# Shaping a nanobody against a TLDc domain

The surface this nanobody covers is a patch of β-strands rich in aromatic and aliphatic side chains, together with loops that mix polar, charged and hydrophobic residues. It belongs to a TLDc domain-containing protein from Clupeocephala, and the sequence shown may be just one domain of that protein.

Target sequence: HFETRGPLLAIIKSIFGAFSTHPFRVSEHCYGTGETFLYSFCPEIKVFRWTGENSYFVKGNIDSLQMGGGGGQLGLWLDAELYRGTTTKCATFNNQPLSSQQDFNIHSLEVWTFE

Starting nanobody: QVQLQESGGGLVQAGGSLRLSCAASGGIDSIFLMAWFRQAPGKAREFAAGINYSGNYTDYEDSVKGRFTISRDNAKNTMYLQMNSLKPEDTAVYYCAALSLGYYYYSGSYEPFLYWGKGTQVTVSS

Backbone model:
Amino acid sequence: HFETRGPLLAIIKSIFGAFSTHPFRVSEHCYGTGETFLYSFCPEIKVFRWTGENSYFVKGNIDSLQMGGGGGQLGLWLDAELYRGTTTKCATFNNQPLSSQQDFNIHSLEVWTFE
Amino acid sequence: QVQLQESGGGLVQAGGSLRLSCAASGGIDSIFLMAWFRQAPGKAREFAAGINYSGNYTDYEDSVKGRFTISRDNAKNTMYLQMNSLKPEDTAVYYCAALSLGYYYYSGSYEPFLYWGKGTQVTVSS
């Protein structure tokens, strides 16, 4: 189970990822701010910013990490062992799925922190 | 804010090599991801290669793996694409793209920005 310090940028395959203003951690409730965003580079570069429809930015579970939500949909979901994830449209960011396949394998993950 | 300028394109015979450069200026310390995209005549722009700020993670479209190498020199604020073993199907306009994280001092907030260069033509003759 990973955790981070400070603002961070997750790069899952260099072609999509997410930004969080708060460290990833296991939490009872959603956290983060409207500065949270998702992004993808393929097939086109897009940045998915907060819509203002809800505040479901980040949620850390023992077995997973979630970013973006609403209506039972998660913008980005990663298992805690970093083998796989899922991506769907969600109300928080009004995003497209970040990958051409909703379910994806995680071959590499980079976490970049900012001071 | 950030400005991107590509250079190094040109005409080359198949099997040859070119090195593209993308010089960044402006708020360059905030660029966390850079990439090369290319657009062949009559086709959609497609991802070719990407690199993070530190240069320790790179990724490539399958059709260019082993032939293209992306790199960056943060002291010169320049990203490179070394293109070897060029093929006629590599003919395209090559674009530099950068994703930056802006910081608004007065509000203490972050915002992402996407920048594109104007492109540089690469033509590979058979």
């Amino acid at each position: 189970h990973f955790e981070t310090r400070g603002p961070l940028l997750a790069i899952i395959k260099s072609i999509f990822g997410a930004f969080s203003t708060h460290p990833f951690r296991v939490s009872e409730h959603c956290y983060g701010t409207g500065e949270t965003f998702l992004y993808s580079f393929c097939p086109e570069i897009k940045v998915f910013r907060w819509t203002g429809e809800n505040s479901y930015f980040v949620k850390g579970n023992i077995d997973s990490l979630q970013m973006g939500g609403g209506g039972g949909q998660l913008g980005l979901w990663l298992d805690a062992e970093l083998y796989r994830g899922t991506t769907t449209k969600c109300a928080t960011f009004n995003n497209q799925p970040l990958s051409s396949q909703q379910d994806f394998n995680i071959h590499s993950l980079e976490v970049w922190t900012f001071e | 804010q950030v400005q991107l300028q590509e250079s190094g394109g040109g005409l080359v015979q198949a099997g040859g090599s070119l090195r593209l450069s993308c010089a960044a200026s402006g708020g360059i310390d905030s660029i966390f991801l850079m990439a090369w995209f290319r657009q062949a005549p009559g086709k959609a722009r497609e991802f070719a290669a990407g690199i993070n700020y530190s240069g320790n993670y790179t990724d490539y479209e399958d059709s260019v793996k082993g032939r293209f190498t992306i790199s960056r020199d943060n002291a010169k604020n320049t990203m490179y694409l070394q293109m070897n073993s060029l093929k006629p199907e590599d003919t395209a306009v090559y674009y530099c793209a950068a994703l930056s994280l802006g910081y608004y001092y007065y509000s203490g907030s972050y915002e992402p920005f996407l920048y594109w260069g104007k492109g540089t033509q690469v033509t590979v003759s058979s």

Every structure and binding effect here, however plausible, is computed rather than measured. Residues are numbered sequentially along each chain, not by an antibody scheme. Substitutions are always in the nanobody, or binder, and each variant is built on and compared with the best design so far, called the incumbent.

## 1. Position 111 in CDR3

What happens when p.Glu111Asp shortens an acidic side chain? The substitution is predicted to be neutral, and the starting design remains the incumbent.

The binder's Glu111 forms a salt bridge with the target's Arg49, and Asp111 forms it too. Aspartate is one methylene shorter but carries the same charge, and either length appears able to reach the long, flexible arginine.

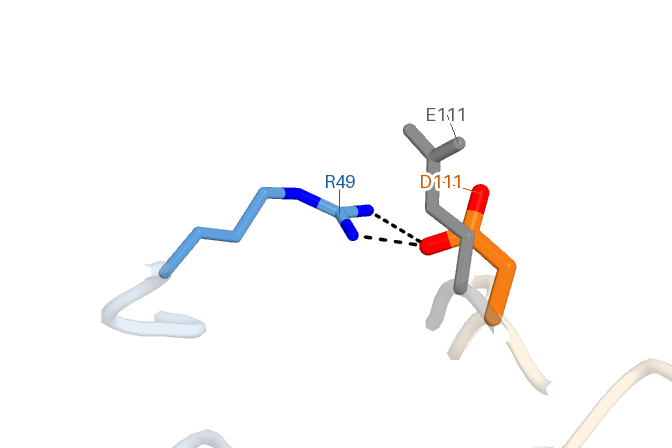
The site of p.Glu111Asp beside the target's Arg49, with the old side chain in gray, the new one in orange and target residues in blue. The close-ups each come from a single predicted structure, whose polar contacts are dashed; some don't hold up in repeat predictions, and the text doesn't count them.

## 2. Position 110 in CDR3

How does p.Tyr110Met fare, exchanging a ring for a flexible chain? Predicted affinity falls sharply, and the variant is dropped.

The binder's Tyr110 rests against the target's Pro7 and Phe19, while its backbone hydrogen-bonds to the target's Glu35. The methionine variant cannot be placed reliably, so its contacts are unknown. A flat, rigid ring suits proline and phenylalanine neighbors, and hydrophobicity alone may not replace that fit.

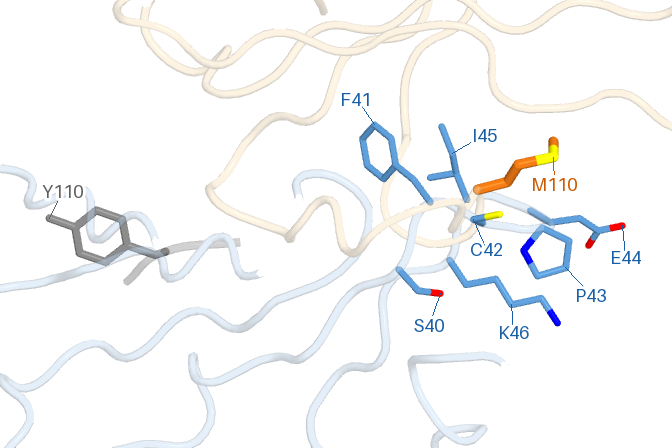
The p.Tyr110Met variant laid onto the earlier design's pose, with target residues Ser40 through Lys46.

## 3. Position 59 in CDR2

What follows when p.Asp59Leu replaces a charge with a hydrocarbon? The change is predicted to be tolerated, with no clear gain, so the incumbent stays.

The binder's Asp59 hydrogen-bonds to the target's Ser14. Leucine cannot make that side-chain bond and instead lies against the target's Lys13, Ser14 and Cys42. Elsewhere, the binder's framework Phe47 loses contact with the target's Ile15. The gains and losses seem to cancel.

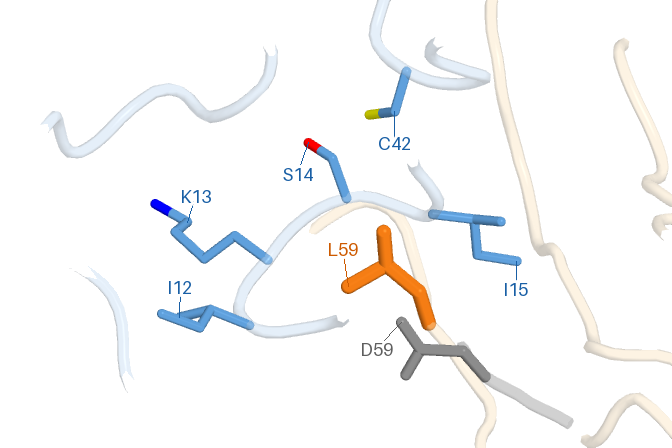
The site of p.Asp59Leu, with target residues including Lys13, Ser14, Ile15 and Cys42.

## 4. Position 33 in CDR1

What does the added bulk of p.Leu33Trp do? It is predicted to be severely damaging and is not kept.

The binder's Leu33 sits against the target's Tyr39 and Phe41. Aromatic neighbors might seem to invite tryptophan, but the variant yields no trustworthy binding geometry. One plausible reading is that the large indole has too little room here.

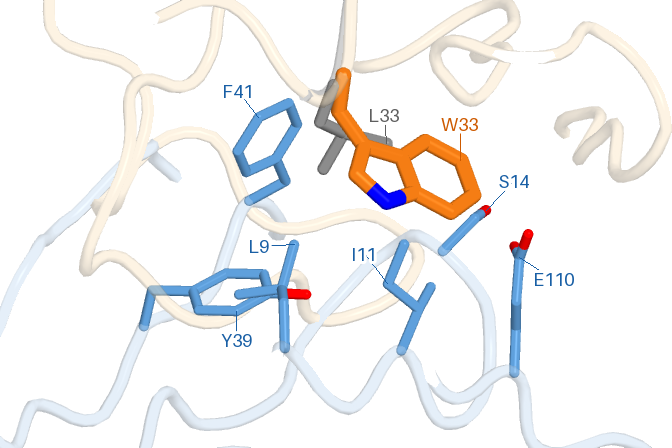
The p.Leu33Trp variant laid onto the earlier design's pose, with target residues including Tyr39 and Phe41.

## 5. Positions 32 and 56 in CDR1 and CDR2

How do p.Phe32Tyr and p.Asn56Asp perform together? The pair comes out behind in the prediction, leaving the incumbent in place.

The binder's Phe32 nestles among the target's Leu9, Tyr39 and Trp112, while its Asn56 only grazes the target's Glu110. The variant's placement is uncertain. Tyrosine could bring a hydroxyl into a largely nonpolar site, and aspartate could repel the glutamate, but their effects cannot be separated.

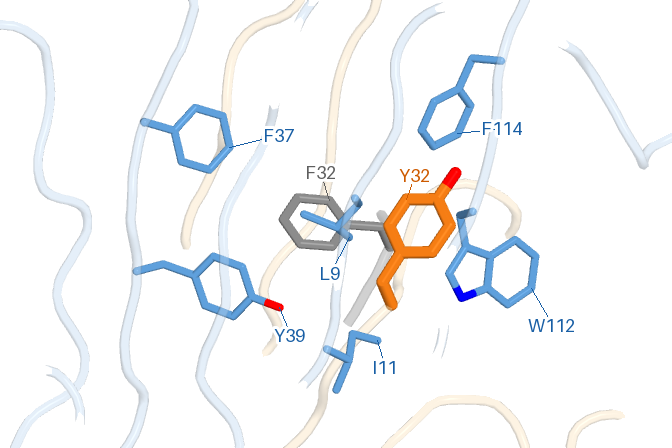
The site of p.Phe32Tyr, with target residues including Leu9, Tyr39 and Trp112.

## 6. Position 112 in CDR3

What is the effect of p.Pro112Asn, which opens a ring into a polar side chain? Predicted affinity falls, and the substitution is set aside.

The binder's Pro112 fits against the target's Phe37, Val47 and Arg49, and its backbone hydrogen-bonds to that arginine. No dependable pose emerges with asparagine. Proline probably serves both as a compact nonpolar surface and as a restraint on the loop's shape.

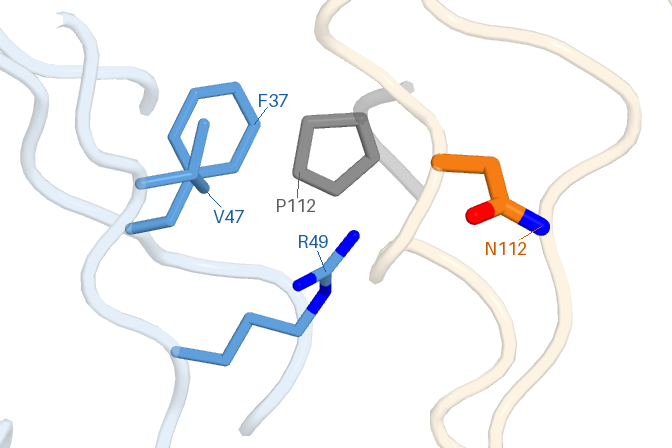
The p.Pro112Asn variant laid onto the earlier design's pose, with the target's Phe37, Val47 and Arg49.

## 7. Positions 33 and 54 in CDR1 and CDR2

What comes of combining p.Leu33Gly with p.Ser54Pro? The combination is predicted to be beneficial and becomes the incumbent, carrying both substitutions forward.

Where the binder's Leu33 meets the target's Tyr39 and Phe41, Gly33 only brushes Phe41. The binder's Ser54 lightly touches the target's Glu110 and Trp112, whereas Pro54 settles against Glu110. The binder's Leu99 also gains contact with the target's Ile45.

Removing bulk may let the surfaces seat differently, which fits the tryptophan result at position 33, and proline may steady CDR2. Neither substitution can be credited alone.

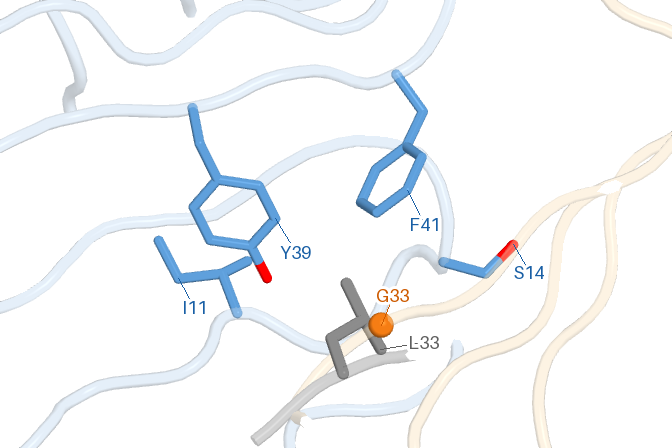
The site of p.Leu33Gly, with the target's Ile11, Ser14, Tyr39 and Phe41.

## 8. Positions 53 and 56 in CDR2

Where do p.Tyr53Ala and p.Asn56Thr leave the design? Together they are predicted to be neutral, and neither is retained.

The binder's Ala53 still contacts the target's Trp112, as Tyr53 does. Its Asn56 has no persistent partner in the incumbent, while Thr56 hydrogen-bonds to the target's Glu110. Either the tyrosine ring contributes little or the new bond offsets its loss.

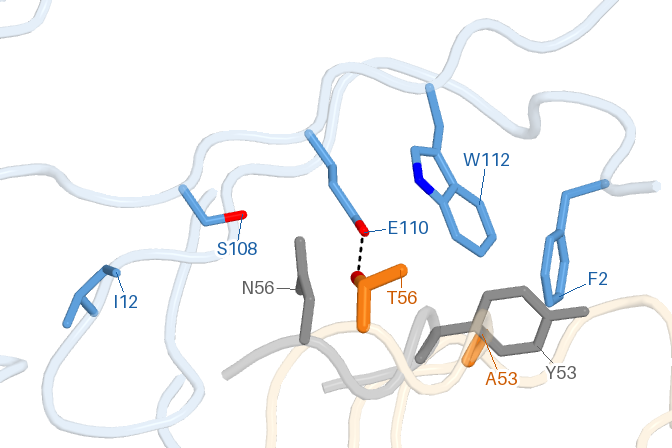
The sites of p.Tyr53Ala and p.Asn56Thr, with target residues including Ser108, Glu110 and Trp112.

## 9. Positions 53 and 111 in CDR2 and CDR3

What results from pairing p.Tyr53His with p.Glu111Asp? Predicted affinity rises, and both substitutions pass into the new incumbent.

The binder's His53 keeps the tyrosine's contact with the target's Trp112 and adds a backbone hydrogen bond to the target's Glu110. The binder's Glu111 only skims the target's Arg49 in the preceding design, and Asp111 restores the salt bridge. Elsewhere, the binder's Phe32 gains the target's Ile11, while the binder's Tyr57 and Leu99 lose the target's Ser14 and Val47, respectively.

Aspartate alone is predicted to be neutral in variant 1, but there the bridge is already intact. In this background, either substitution or both could account for the gain.

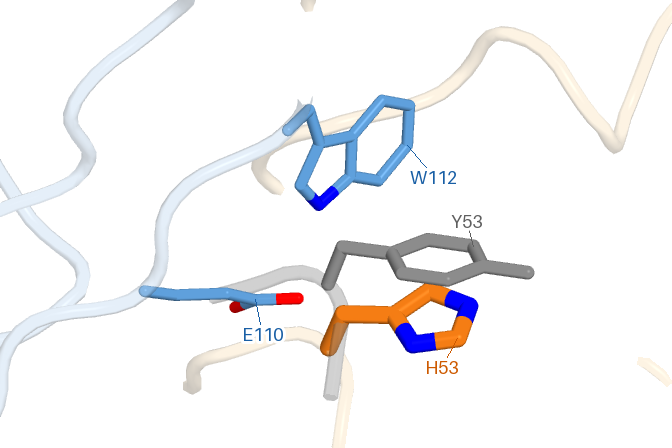
The site of p.Tyr53His, with the target's Glu110 and Trp112.

## 10. Position 34 in CDR1

How does the smaller, branched side chain of p.Met34Val fare? It is predicted to be advantageous, and the variant takes over as the incumbent.

Methionine and valine alike make only glancing contact with the target's Phe41, so direct contacts do not explain the result. The binder's nearby Phe32, however, now also reaches the target's Phe37. Valine may act indirectly, by adjusting how CDR1 presents that ring.

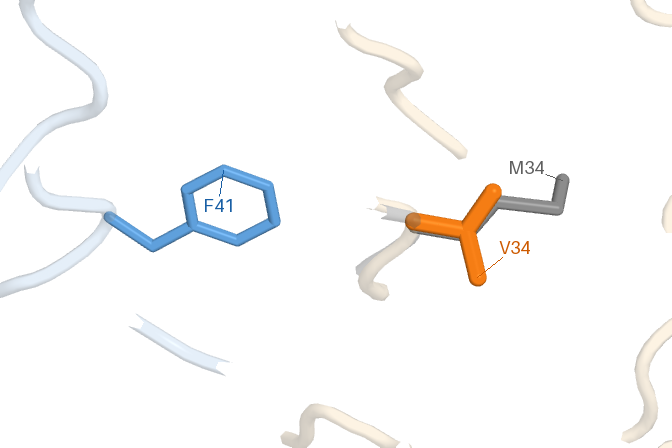
The site of p.Met34Val, with the target's Phe41.

## 11. Positions 50 and 112 in CDR2 and CDR3

What happens when p.Gly50Gln and p.Pro112Tyr enlarge two small residues? The variant comes out far behind in the prediction and is discarded.

The binder's Gly50 lies just within reach of the target's Ser14 and Ile15, and its Pro112 meets the target's Phe37, Val47 and Arg49. The altered complex cannot be modelled with confidence. Losing proline is a reasonable suspect given variant 6, but glutamine could also crowd a spot that has no side chain in the incumbent.

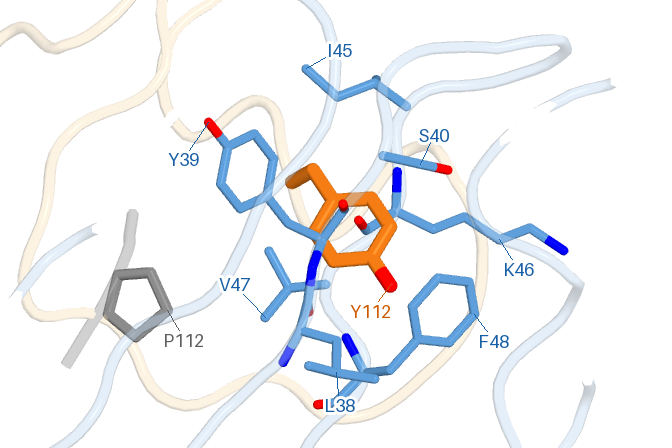
The variant carrying p.Pro112Tyr laid onto the earlier design's pose, with target residues including Tyr39, Ile45, Val47 and Phe48.

## 12. Positions 54 and 59 in CDR2

What do the longer polar side chains of p.Pro54Lys and p.Asp59Gln bring? They are predicted to be strongly deleterious as a pair, so the incumbent holds.

The binder's Pro54 leans on the target's Glu110, and its Asp59 now rests against the target's Ile15. Lysine might be expected to pair with the glutamate, but no reliable pose supports this. Since leucine is tolerated at position 59 in an earlier background, losing proline's rigidity may be the larger cost, though neither substitution is tested alone.

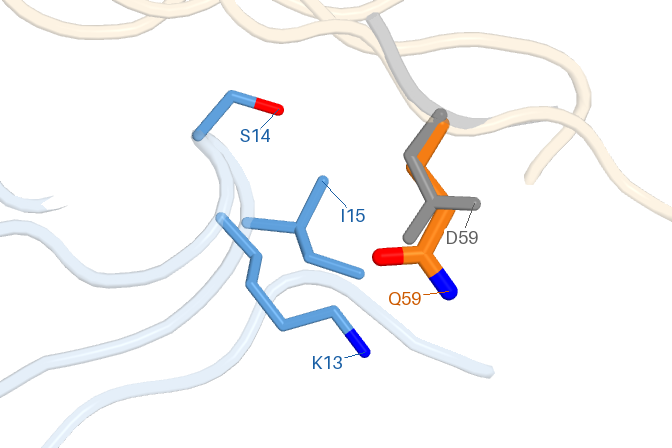
The variant carrying p.Asp59Gln laid onto the earlier design's pose, with the target's Lys13, Ser14 and Ile15.

## 13. Position 110 in CDR3

How does the design respond to the negative charge of p.Tyr110Asp? Predicted affinity falls steeply, and the tyrosine stays.

The binder's Tyr110 now touches the target's Phe114 as well as Pro7 and Phe19, and keeps its backbone bond to the target's Glu35. The variant's binding mode is unresolved. Aspartate removes the ring, as methionine does, and may add repulsion from Glu35.

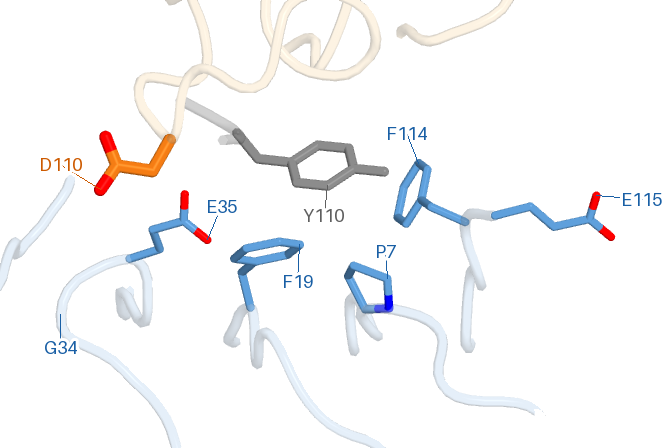
The p.Tyr110Asp variant laid onto the earlier design's pose, with target residues including Pro7, Phe19, Glu35 and Phe114.

## 14. Positions 29 and 110 in CDR1 and CDR3

What is the joint effect of p.Asp29Glu and p.Tyr110Pro? The pair is predicted to be damaging, and neither is carried forward.

The binder's residue 29 has only marginal contact with the target's Trp112 in either form. Its Pro110 lies against the target's Phe19 and Glu35, but lacks the tyrosine's contacts with Pro7 and Phe114 and the backbone bond to Glu35. The binder's Tyr104 picks up the target's Phe114, while its Phe47 loses a backbone-to-backbone hydrogen bond with the target's Pro43.

Position 110 is the likelier cause, although it is not isolated. Proline's compact ring may fill part of the site, which would fit a smaller predicted loss than with methionine or aspartate.

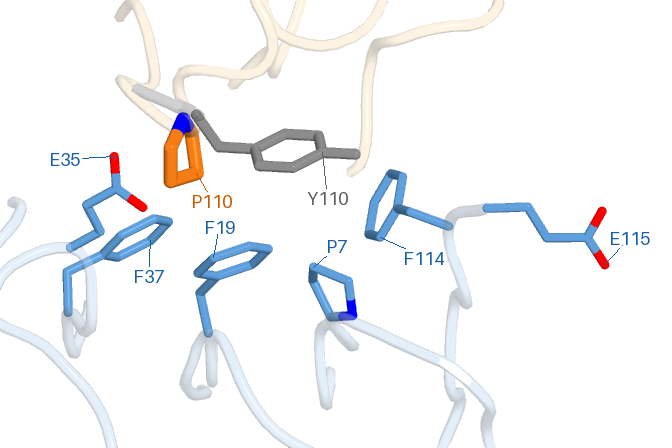
The site of p.Tyr110Pro, with target residues including Pro7, Phe19, Glu35 and Phe114.

## 15. Position 110 in CDR3

How does p.Tyr110Met behave in the current background? It again comes out far behind in the prediction, and the incumbent is unchanged.

No credible pose is found to replace the one in which the binder's Tyr110 meets the target's Pro7, Phe19 and Phe114 and bonds through its backbone to Glu35. The same result in two backgrounds suggests that the tyrosine's shape matters.

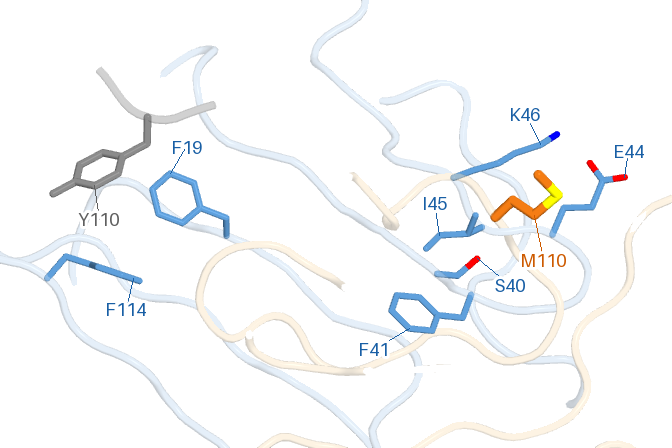
The p.Tyr110Met variant laid onto the earlier design's pose, with target residues including Phe19, Phe41, Ile45 and Phe114.

## The resulting design

The best design overall is variant 10, which carries p.Leu33Gly, p.Met34Val, p.Tyr53His, p.Ser54Pro and p.Glu111Asp. It comes out far ahead of the start in the prediction, with a confidently modelled interface.

Final nanobody: QVQLQESGGGLVQAGGSLRLSCAASGGIDSIFGVAWFRQAPGKAREFAAGINHPGNYTDYEDSVKGRFTISRDNAKNTMYLQMNSLKPEDTAVYYCAALSLGYYYYSGSYDPFLYWGKGTQVTVSS

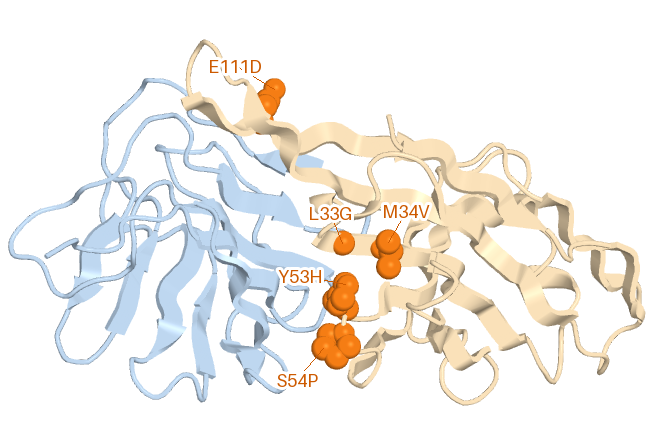
The whole final complex, with the target in pale blue, the binder in pale orange and the side chains that differ from the start as orange spheres.

## What this target wants from a binder

The predictions favor well-fitted rings on the target's hydrophobic surface. The binder's Tyr110 covers the target's Pro7, Phe19 and Phe114, and its Pro112 meets the target's Phe37, Val47 and Arg49, with both residues adding backbone hydrogen bonds. The binder's Phe32 spans the target's Leu9, Ile11, Phe37, Tyr39 and Trp112.

Other nonpolar contacts are modelled but never tested by substitution. The binder's Ala35, Phe37, Phe47, Leu99, Leu114 and Trp116 gather around the target's Phe41 and Ile45, and its Leu101 joins the target's Phe19, Phe37 and Phe114.

Among the remaining binder positions, the predictions favor an acid at 111 facing the target's Arg49, His53 and Pro54 beside the target's Glu110, and the small Gly33 and Val34 in CDR1. Of these, only valine shows a predicted gain on its own. Position 59 accepts aspartate or leucine in the starting background.

The predictions argue against tryptophan at binder position 33 and against the tested replacements for Tyr110 and Pro112. With less certainty, because the changes come in pairs, they also disfavor a hydroxyl at 32, an acid at 56, bulk at 50, and long polar side chains at 54 and 59.